Q: What is the target, and where is the site?

A: It is a TIGR02301 family protein from Microvirga. The site is mostly helical, with a short strand and some loops. All structures and outcomes here are computed predictions rather than measurements.

Q: Here is the target sequence: MRSTRHGPCLMAPHRWAILIGGSKTAGFSTAVILAYLLSCPVGAQIRDPQQAALDDFVAARMLGTKCPSWQIDLAEARTRFAQLNLQPTDWQDGGRHASFFDERLSYYGSLLSRMSETRACAAAEEAFGPVGRVRRGWMKRQ

And here is the starting binder, a nanobody: QVQLQESGGGLVQAGGSLRLSCAASGSIANADFLGWYRQAPGKQREFVAISVMGVLKYAGSVKGRFTISRDNAKNTVYLQMNSLEPEDTAVYYCNVYIGRNAYWGQGTQVTVSA

Predicted structure:
């Protein structure tokens, strides 16, 4: 059963952060599944697909500032934004997603400050690379 | 391959101004991402002023004091820094996306003395 919870989502780790920090051992599959279900993955639980895509976009962009060998590929993001009728005016000051966009920039900046370059590059590949599990092809090796 | 060359850093007293330049060896007319980042000693690299598909965003600590701009004819990105404070002391890096590739400069030192 899928359940939407309003209160704890603000504190939940992002789904790609689970990919970075997750450790799979034979005895801990339940803990990883529980942490994933208790997180508020933006793309899976958000009713606003524009915000889900923006969140993933900000994450990919910010990963590129930490990991120089992986960079966002705008073609894939532009295609998704066009499908969602999501325009740059939506996140400019005064736009309907401006506060969301700015908060996500701040959130990922803080999160990545505690991450090694090695972990950021692994996250970029695993979440956004050619076979990425969050947004396939949104980042590419440079 | 595109090269980015940063200039305009240096030593300045608090309250002063500097203008950083980032000259690209290729066209930036269609660049959808460009911006300035900085890294102070012992701190993470943080964004300062960025363009995200044409939308300008500034870090809260510099909003109202710094202005990012570009001159496409010169393939150059600028950061005008006014009302500088000692907390602005850092190495400043330029980032530009051209085509499907991102490029970074090597950084320029800005030092703001009290």
């Amino acid at each position: 059963m899928r359940s939407t919870r309003h209160g704890p989502c603000l504190m939940a780790p992002h789904r790609w952060a689970i990919l970075i920090g997750g450790s799979k051992t034979a005895g801990f599959s339940t803990a990883v599944i529980l942490a994933y279900l208790l997180s508020c993955p933006v793309g899976a639980q958000i009713r606003d697909p524009q915000q889900a895509a923006l969140d993933d976009f900000v994450a990919a962009r910010m990963l590129g500032t930490k990991c120089p060998s992986w960079q966002i590929d705008l073609a894939e993001a532009r295609t998704r934004f066009a499908q969602l009728n999501l325009q740059p005016t939506d996140w400019q000051d005064g736009g309907r997603h401006a506060s969301f966009f700015d908060e996500r920039l701040s959130y990922y900046g803080s999160l990545l400050s505690r991450m090694s370059e090695t972990r950021a590059c692994a996250a970029a590949e695993e979440a956004f690379g050619p076979v990425g599990r969050v947004r396939r092809g949104w980042m590419k090796r440079q | 391959q595109v090269q980015l060359q940063e200039s305009g850093g240096g030593l300045v007293q608090a309250g002063g101004s500097l203008r950083l330049s980032c000259a690209a060896s290729g066209s930036i007319a269609n660049a959808d991402f460009l911006g300035w980042y900085r890294q102070a000693p012992g701190k993470q690299r943080e964004f300062v002023a960025i363009s995200v598909m044409g939308v300008l965003k500034y870090a809260g600590s510099v909003k109202g004091r710094f202005t990012i701009s570009r001159d496409n004819a010169k393939n150059t990105v600028y950061l005008q820094m006014n009302s500088l404070e000692p907390e602005d002391t850092a190495v400043y890096y330029c980032n530009v996306y051209i085509g499907r590739n991102a490029y970074w400069g090597q950084g320029t030192q800005v030092t703001v003395s009290a």

Numbering runs sequentially along each chain, without an antibody scheme. In what direction, if any, is V52->L in the binder's CDR2 predicted to move binding?

A: Downward. V52 rests against the target's aromatic F57, W91 and F101. Leucine loses F101, so its shape may suit this cluster less well, although the binder's Q44 gains contact with target K66.

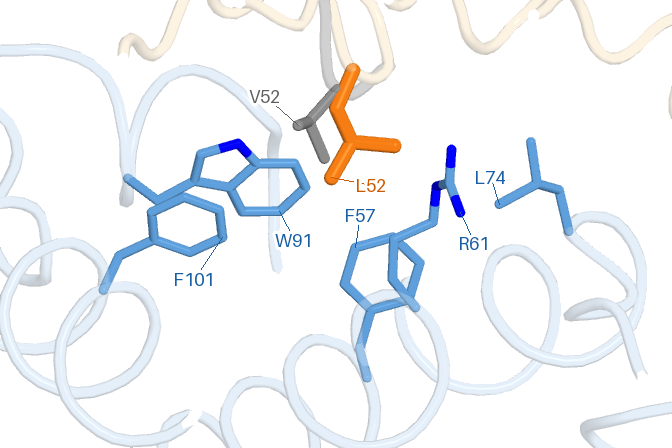
V52->L near target F57, W91 and F101, with the old side chain gray, the new one orange and target residues blue. Dashes in these pictures mark polar contacts in a single prediction; the description keeps to bonds found in a majority of the models.

Q: Up, down or flat: how does F33->Y in CDR1 affect predicted binding?

A: Sharply down. F33 nestles among target F57, R61, I72 and L74, whereas the variant cannot be placed reliably. These largely greasy surroundings may not accommodate a hydroxyl.

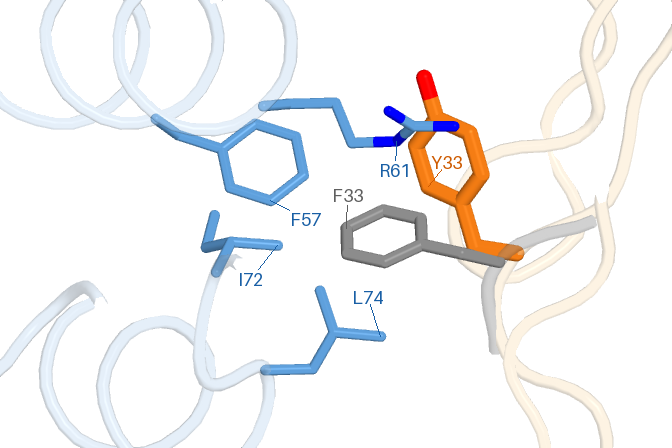
F33->Y beside target F57, R61, I72 and L74.

Q: Is I50->K/V52->G/Y97->F/R100->K, spanning CDR2 and CDR3, expected to bind better or worse?

A: Much worse, with no dependable docking. The substitutions remove V52's side chain, Y97's hydrogen bond to target Q71 and the arginine pairing with target D73. Their effects cannot be separated.

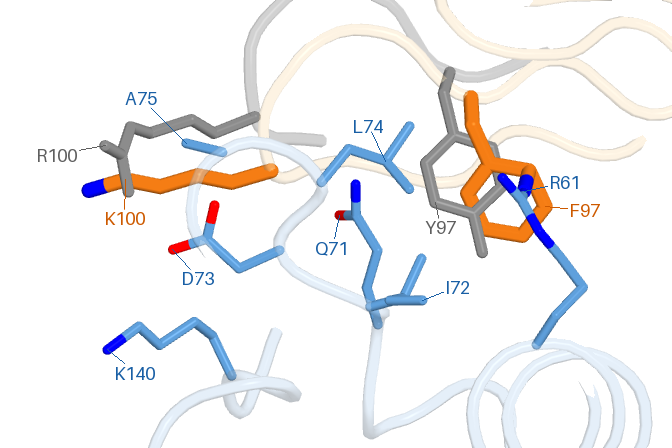
R100->K and Y97->F near target Q71, I72 and D73.

Q: Which way does I50->Q move predicted binding?

A: Steeply downward, leaving no trustworthy placement. I50 has no steady target contact here, so contacts don't explain it. Perhaps a long polar side chain disturbs nearby packing.

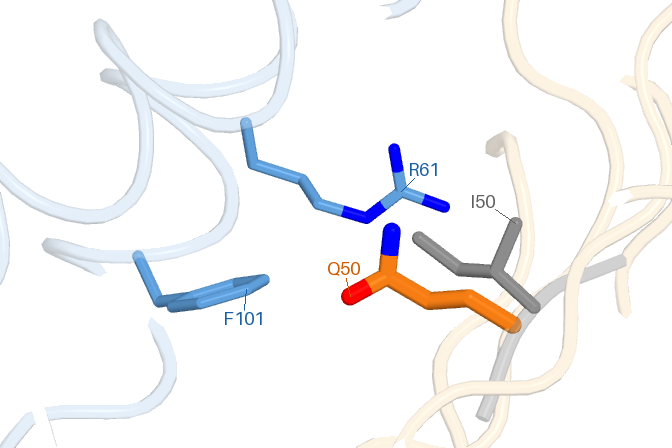
I50->Q near target R61 and F101.

Q: Is predicted binding up, down or flat with V52->I?

A: Up, making this the best design so far. Isoleucine keeps target F57 and F101 while letting go of W91. Unlike leucine, it retains valine's branching next to the backbone, which may fit better.

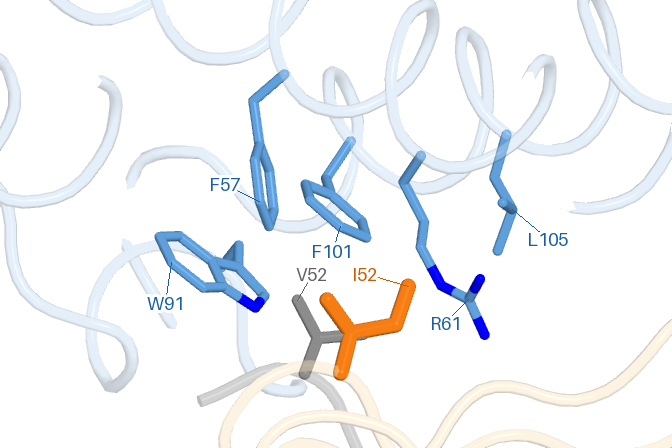
V52->I among target F57, W91 and F101.

Q: With I52 carried forward, should Y97->F bind better or worse?

A: Worse, by prediction. Y97 now hydrogen-bonds to the backbone of target I72. Phenylalanine still lies against target I72 and L74 and adds Q71, but cannot make that bond, a plausible cost. The binder's W104 also leaves target T65.

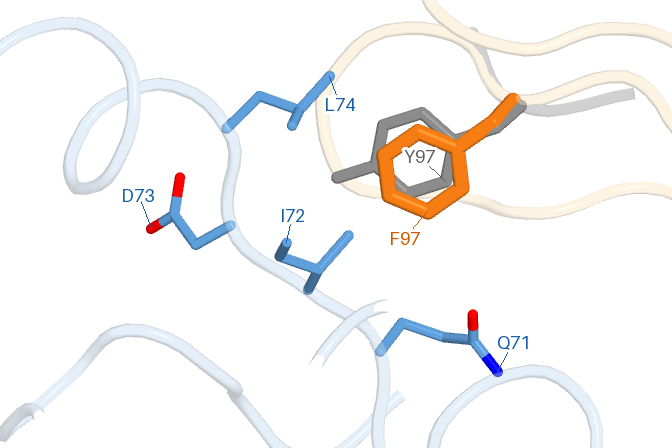
Y97->F beside target Q71, I72 and L74.

Q: Where does R100->K take predicted binding?

A: Far downward. Arginine only grazes target D73 in this design, and lysine, equally positive, grazes D73 and Q142. Such faint contacts don't account for the drop.

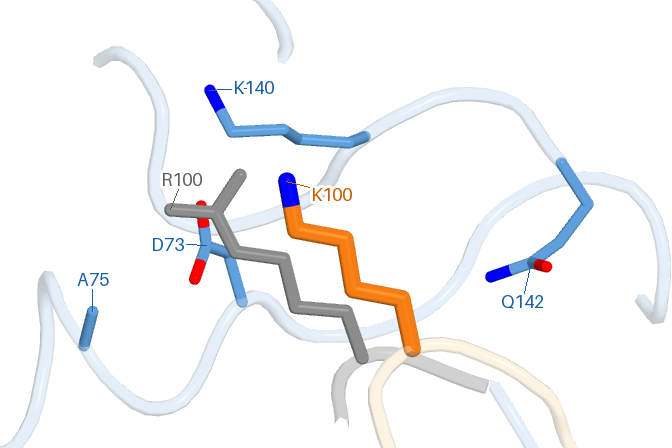
R100->K near target D73 and Q142.

Q: Up, down or flat for the modelled binding of M53->L/Y97->F/R100->N/N101->R?

A: Up, and all four carry forward. In CDR2, L53 keeps methionine's contacts with target F57 and W91 but drops R78. In CDR3, F97 again gives up its hydrogen bond, N100 makes a backbone hydrogen bond to target Q142, and R101 merely brushes Q142, as asparagine does. No single substitution earns the credit, and Y97->F alone is unfavorable.

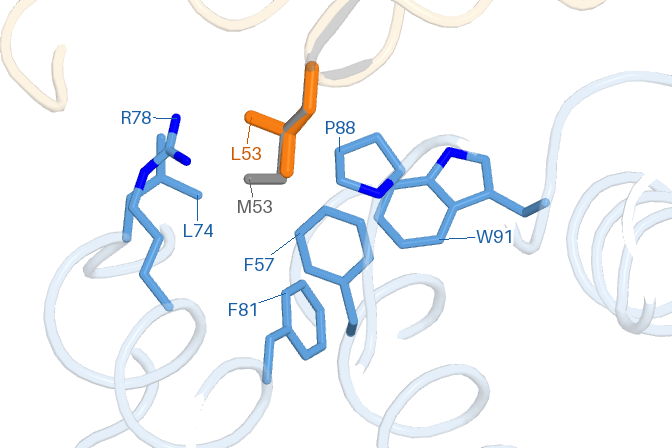
M53->L near target F57, R78 and W91.

Q: Is L53->T predicted to bind better or worse than the best design so far?

A: Much worse, with no convincing arrangement on the target. Threonine is shorter and more polar, probably a poor substitute for leucine against target F57 and W91.

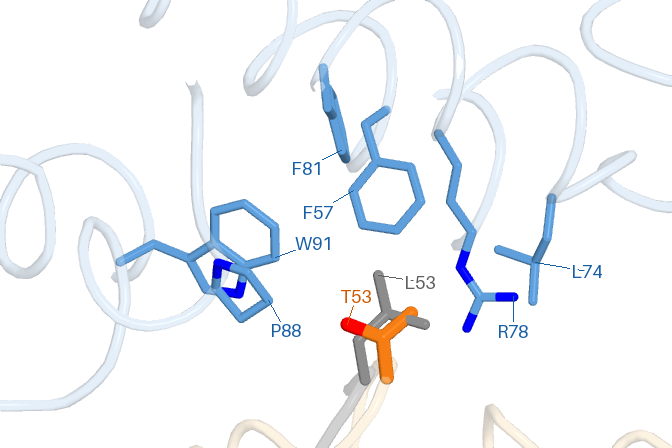
L53->T near target F57 and W91.

Q: In what direction does L53->P shift predicted binding?

A: Steeply downward, again without a reliable placement. Proline is nonpolar, but it may fall short of target F57 and W91 or distort the loop.

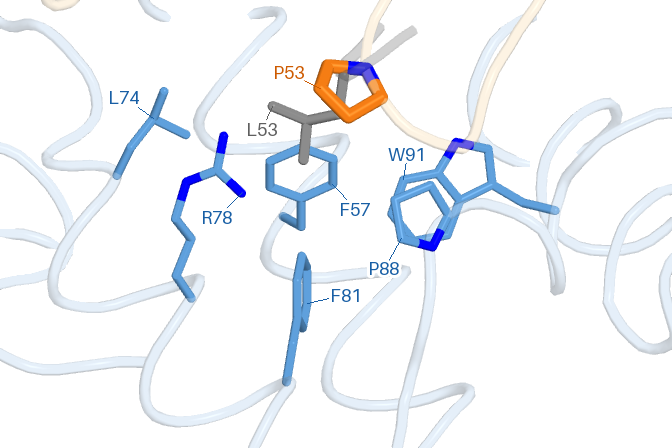
L53->P laid onto the earlier design's pose, near target F57 and W91.

Q: Is binding computed to go up, down or stay flat with L53->F/L56->I/F97->Y/R101->N?

A: Down. F53 extends its contacts to target L74, R78, F81 and P88, and Y97 restores the bond to target I72's backbone. Neither leucine nor isoleucine at 56 engages steadily, while N101 and its neighbor N100 both part from target Q142. The cause is unresolved, but wider contact does not guarantee improvement.

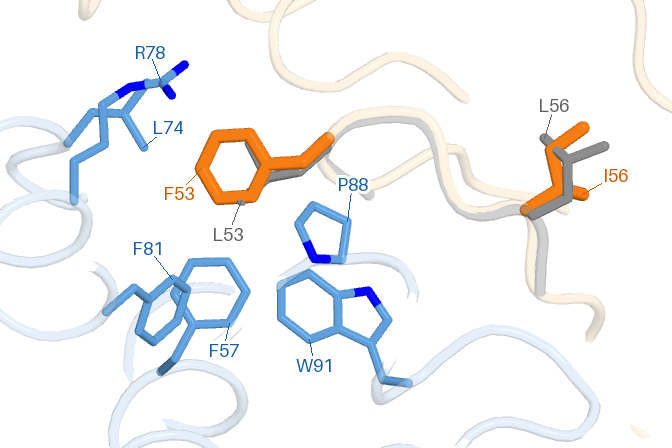
L53->F and L56->I near target F57, F81, P88 and W91.

Q: Before ordering A102->D in CDR3, should I expect better or worse binding?

A: Better in the prediction, so it joins the best design so far. Alanine hardly reaches target Q71, whereas aspartate forms a salt bridge with target R61, which the binder's F97 now also touches. Pairing that positive charge probably drives the gain.

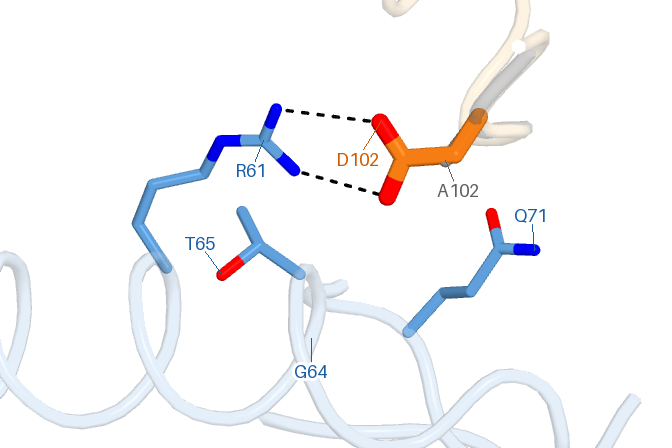
A102->D near target R61 and Q71.

Q: Which way is N95->W, at the base of CDR3, predicted to move binding?

A: Far downward. N95 hydrogen-bonds to target R61, which tryptophan scarcely touches. The binder's Y37, Q44 and F97 also lose target T65, K66 and Q71, respectively, suggesting that the bulky ring displaces the surrounding interface.

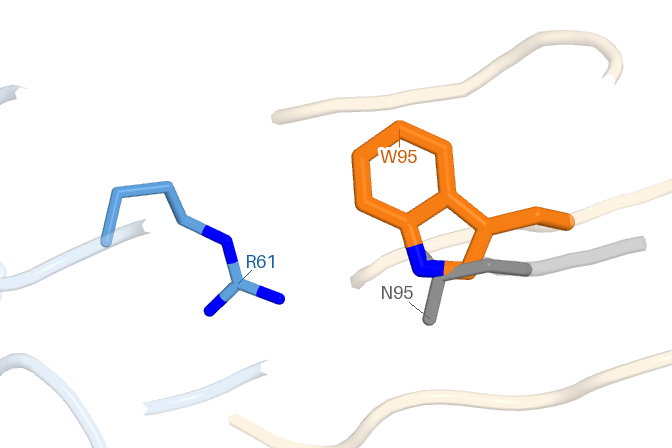
N95->W beside target R61.

Q: On this design, does F33->Y send predicted binding up, down or leave it flat?

A: Down, though less severely than before. Tyrosine keeps target F57 and R61 but loses I72 and L74, consistent with a hydroxyl being unwelcome beside those nonpolar side chains.

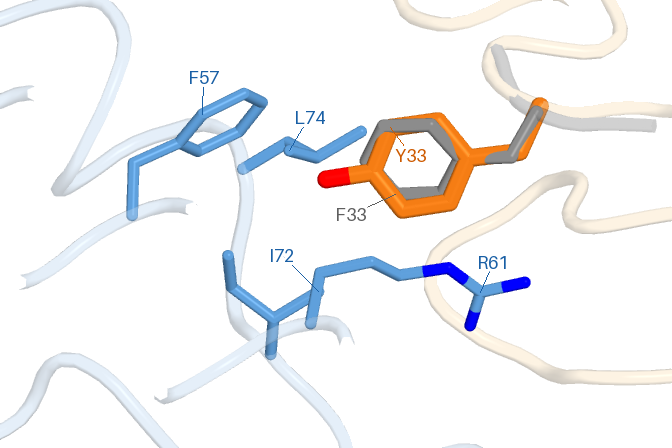
F33->Y among target F57, R61, I72 and L74.

Q: Is F97->W expected to bind better or worse?

A: Neither; it is about the same, so F97 stays. Tryptophan preserves packing on target R61, I72 and L74 and hydrogen-bonds to Q71. The binder's D102 also bonds to target Q71 and L53 reaches target L74, but N100 loses its bond to the L74 backbone. These changes may cancel.

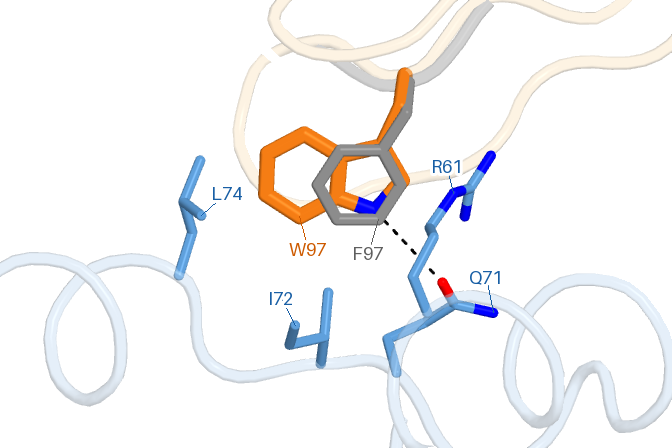
F97->W beside target R61, Q71, I72 and L74.

Q: Where does L53->M/F97->L/R101->N/D102->N move predicted binding?

A: Downward. M53 adds target R78 and F81, but L97 loses target I72 and N101 slips away from target Q142. Neutral N102 rests on target Q71 instead of pairing with R61. The missing salt bridge is a likely contributor, though it is not isolated here.

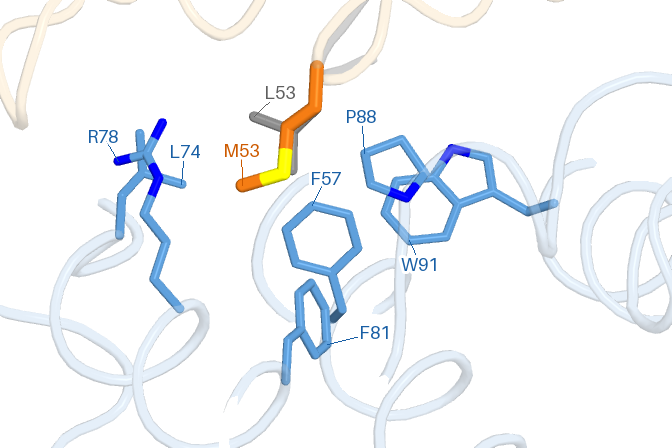
L53->M near target F57, R78, F81 and W91.

Q: Up, down or flat for predicted binding with R101->L?

A: Flat, and R101 remains. Either side chain only skims target Q142, so the positive charge seems dispensable.

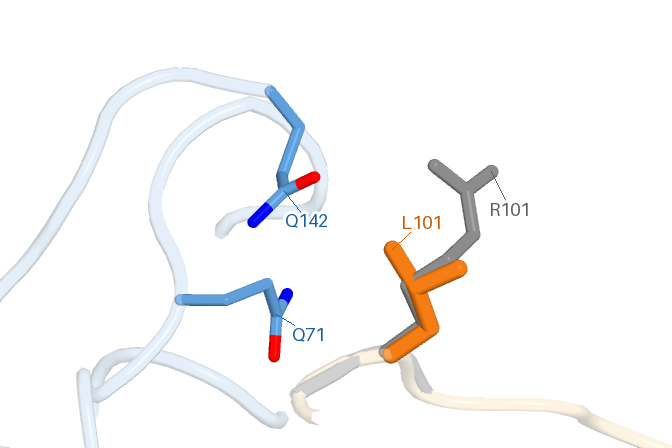
R101->L near target Q71 and Q142.

Q: Should I50->G bind better or worse?

A: About the same in the prediction, so I50 stays. Glycine gives up the contact I50 now makes with target L105, and the binder's N100 loses its bond to target L74's backbone. Neither seems essential here, which hints that glutamine's earlier trouble comes from what it adds, although the surrounding design differs.

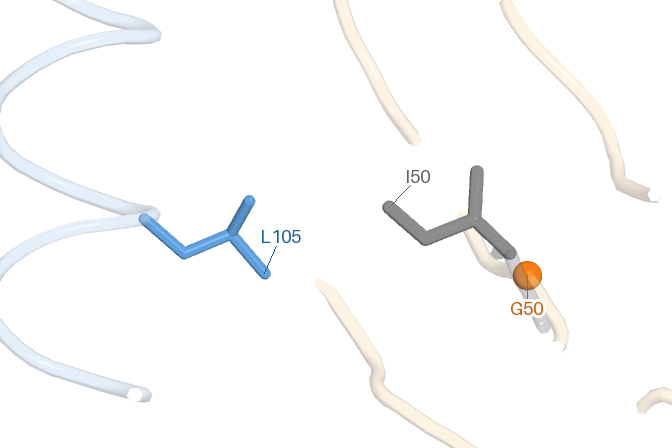
I50->G near target L105.

Q: Which design is best overall?

A: The one carrying V52->I/M53->L/Y97->F/R100->N/N101->R/A102->D. It is predicted to bind far better than the start, with a confidently modelled interface.

Its sequence is: QVQLQESGGGLVQAGGSLRLSCAASGSIANADFLGWYRQAPGKQREFVAISILGVLKYAGSVKGRFTISRDNAKNTVYLQMNSLEPEDTAVYYCNVFIGNRDYWGQGTQVTVSA

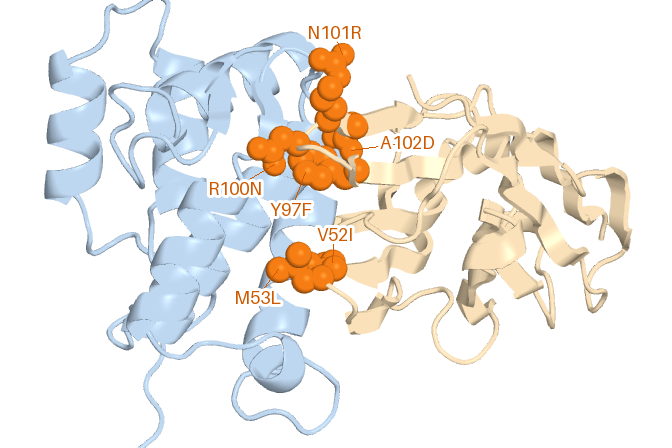
The final complex, with the target pale blue, the binder pale orange and side chains that differ from the start as orange spheres.

Q: What does this target want from a binder?

A: The predictions favor well-shaped nonpolar side chains around the target's F57, W91, F101, I72 and L74. On the binder, that means phenylalanine at 33, isoleucine at 52, leucine at 53 and an aromatic ring at 97, where phenylalanine and tryptophan do about equally well. They also favor polar partners for target R61: a compact asparagine at binder position 95 and an aspartate at 102.

Other modelled contacts go untested, including the binder's D32 pairing with target R78, its K57 pairing with target D93 and D102, and its V55 lying against target P88, W91 and Q92.

Binder position 101 tolerates leucine, and 50 tolerates glycine. The predictions argue against tyrosine at 33, glutamine at 50, leucine at 52, threonine or proline at 53, tryptophan at 95 and lysine at 100.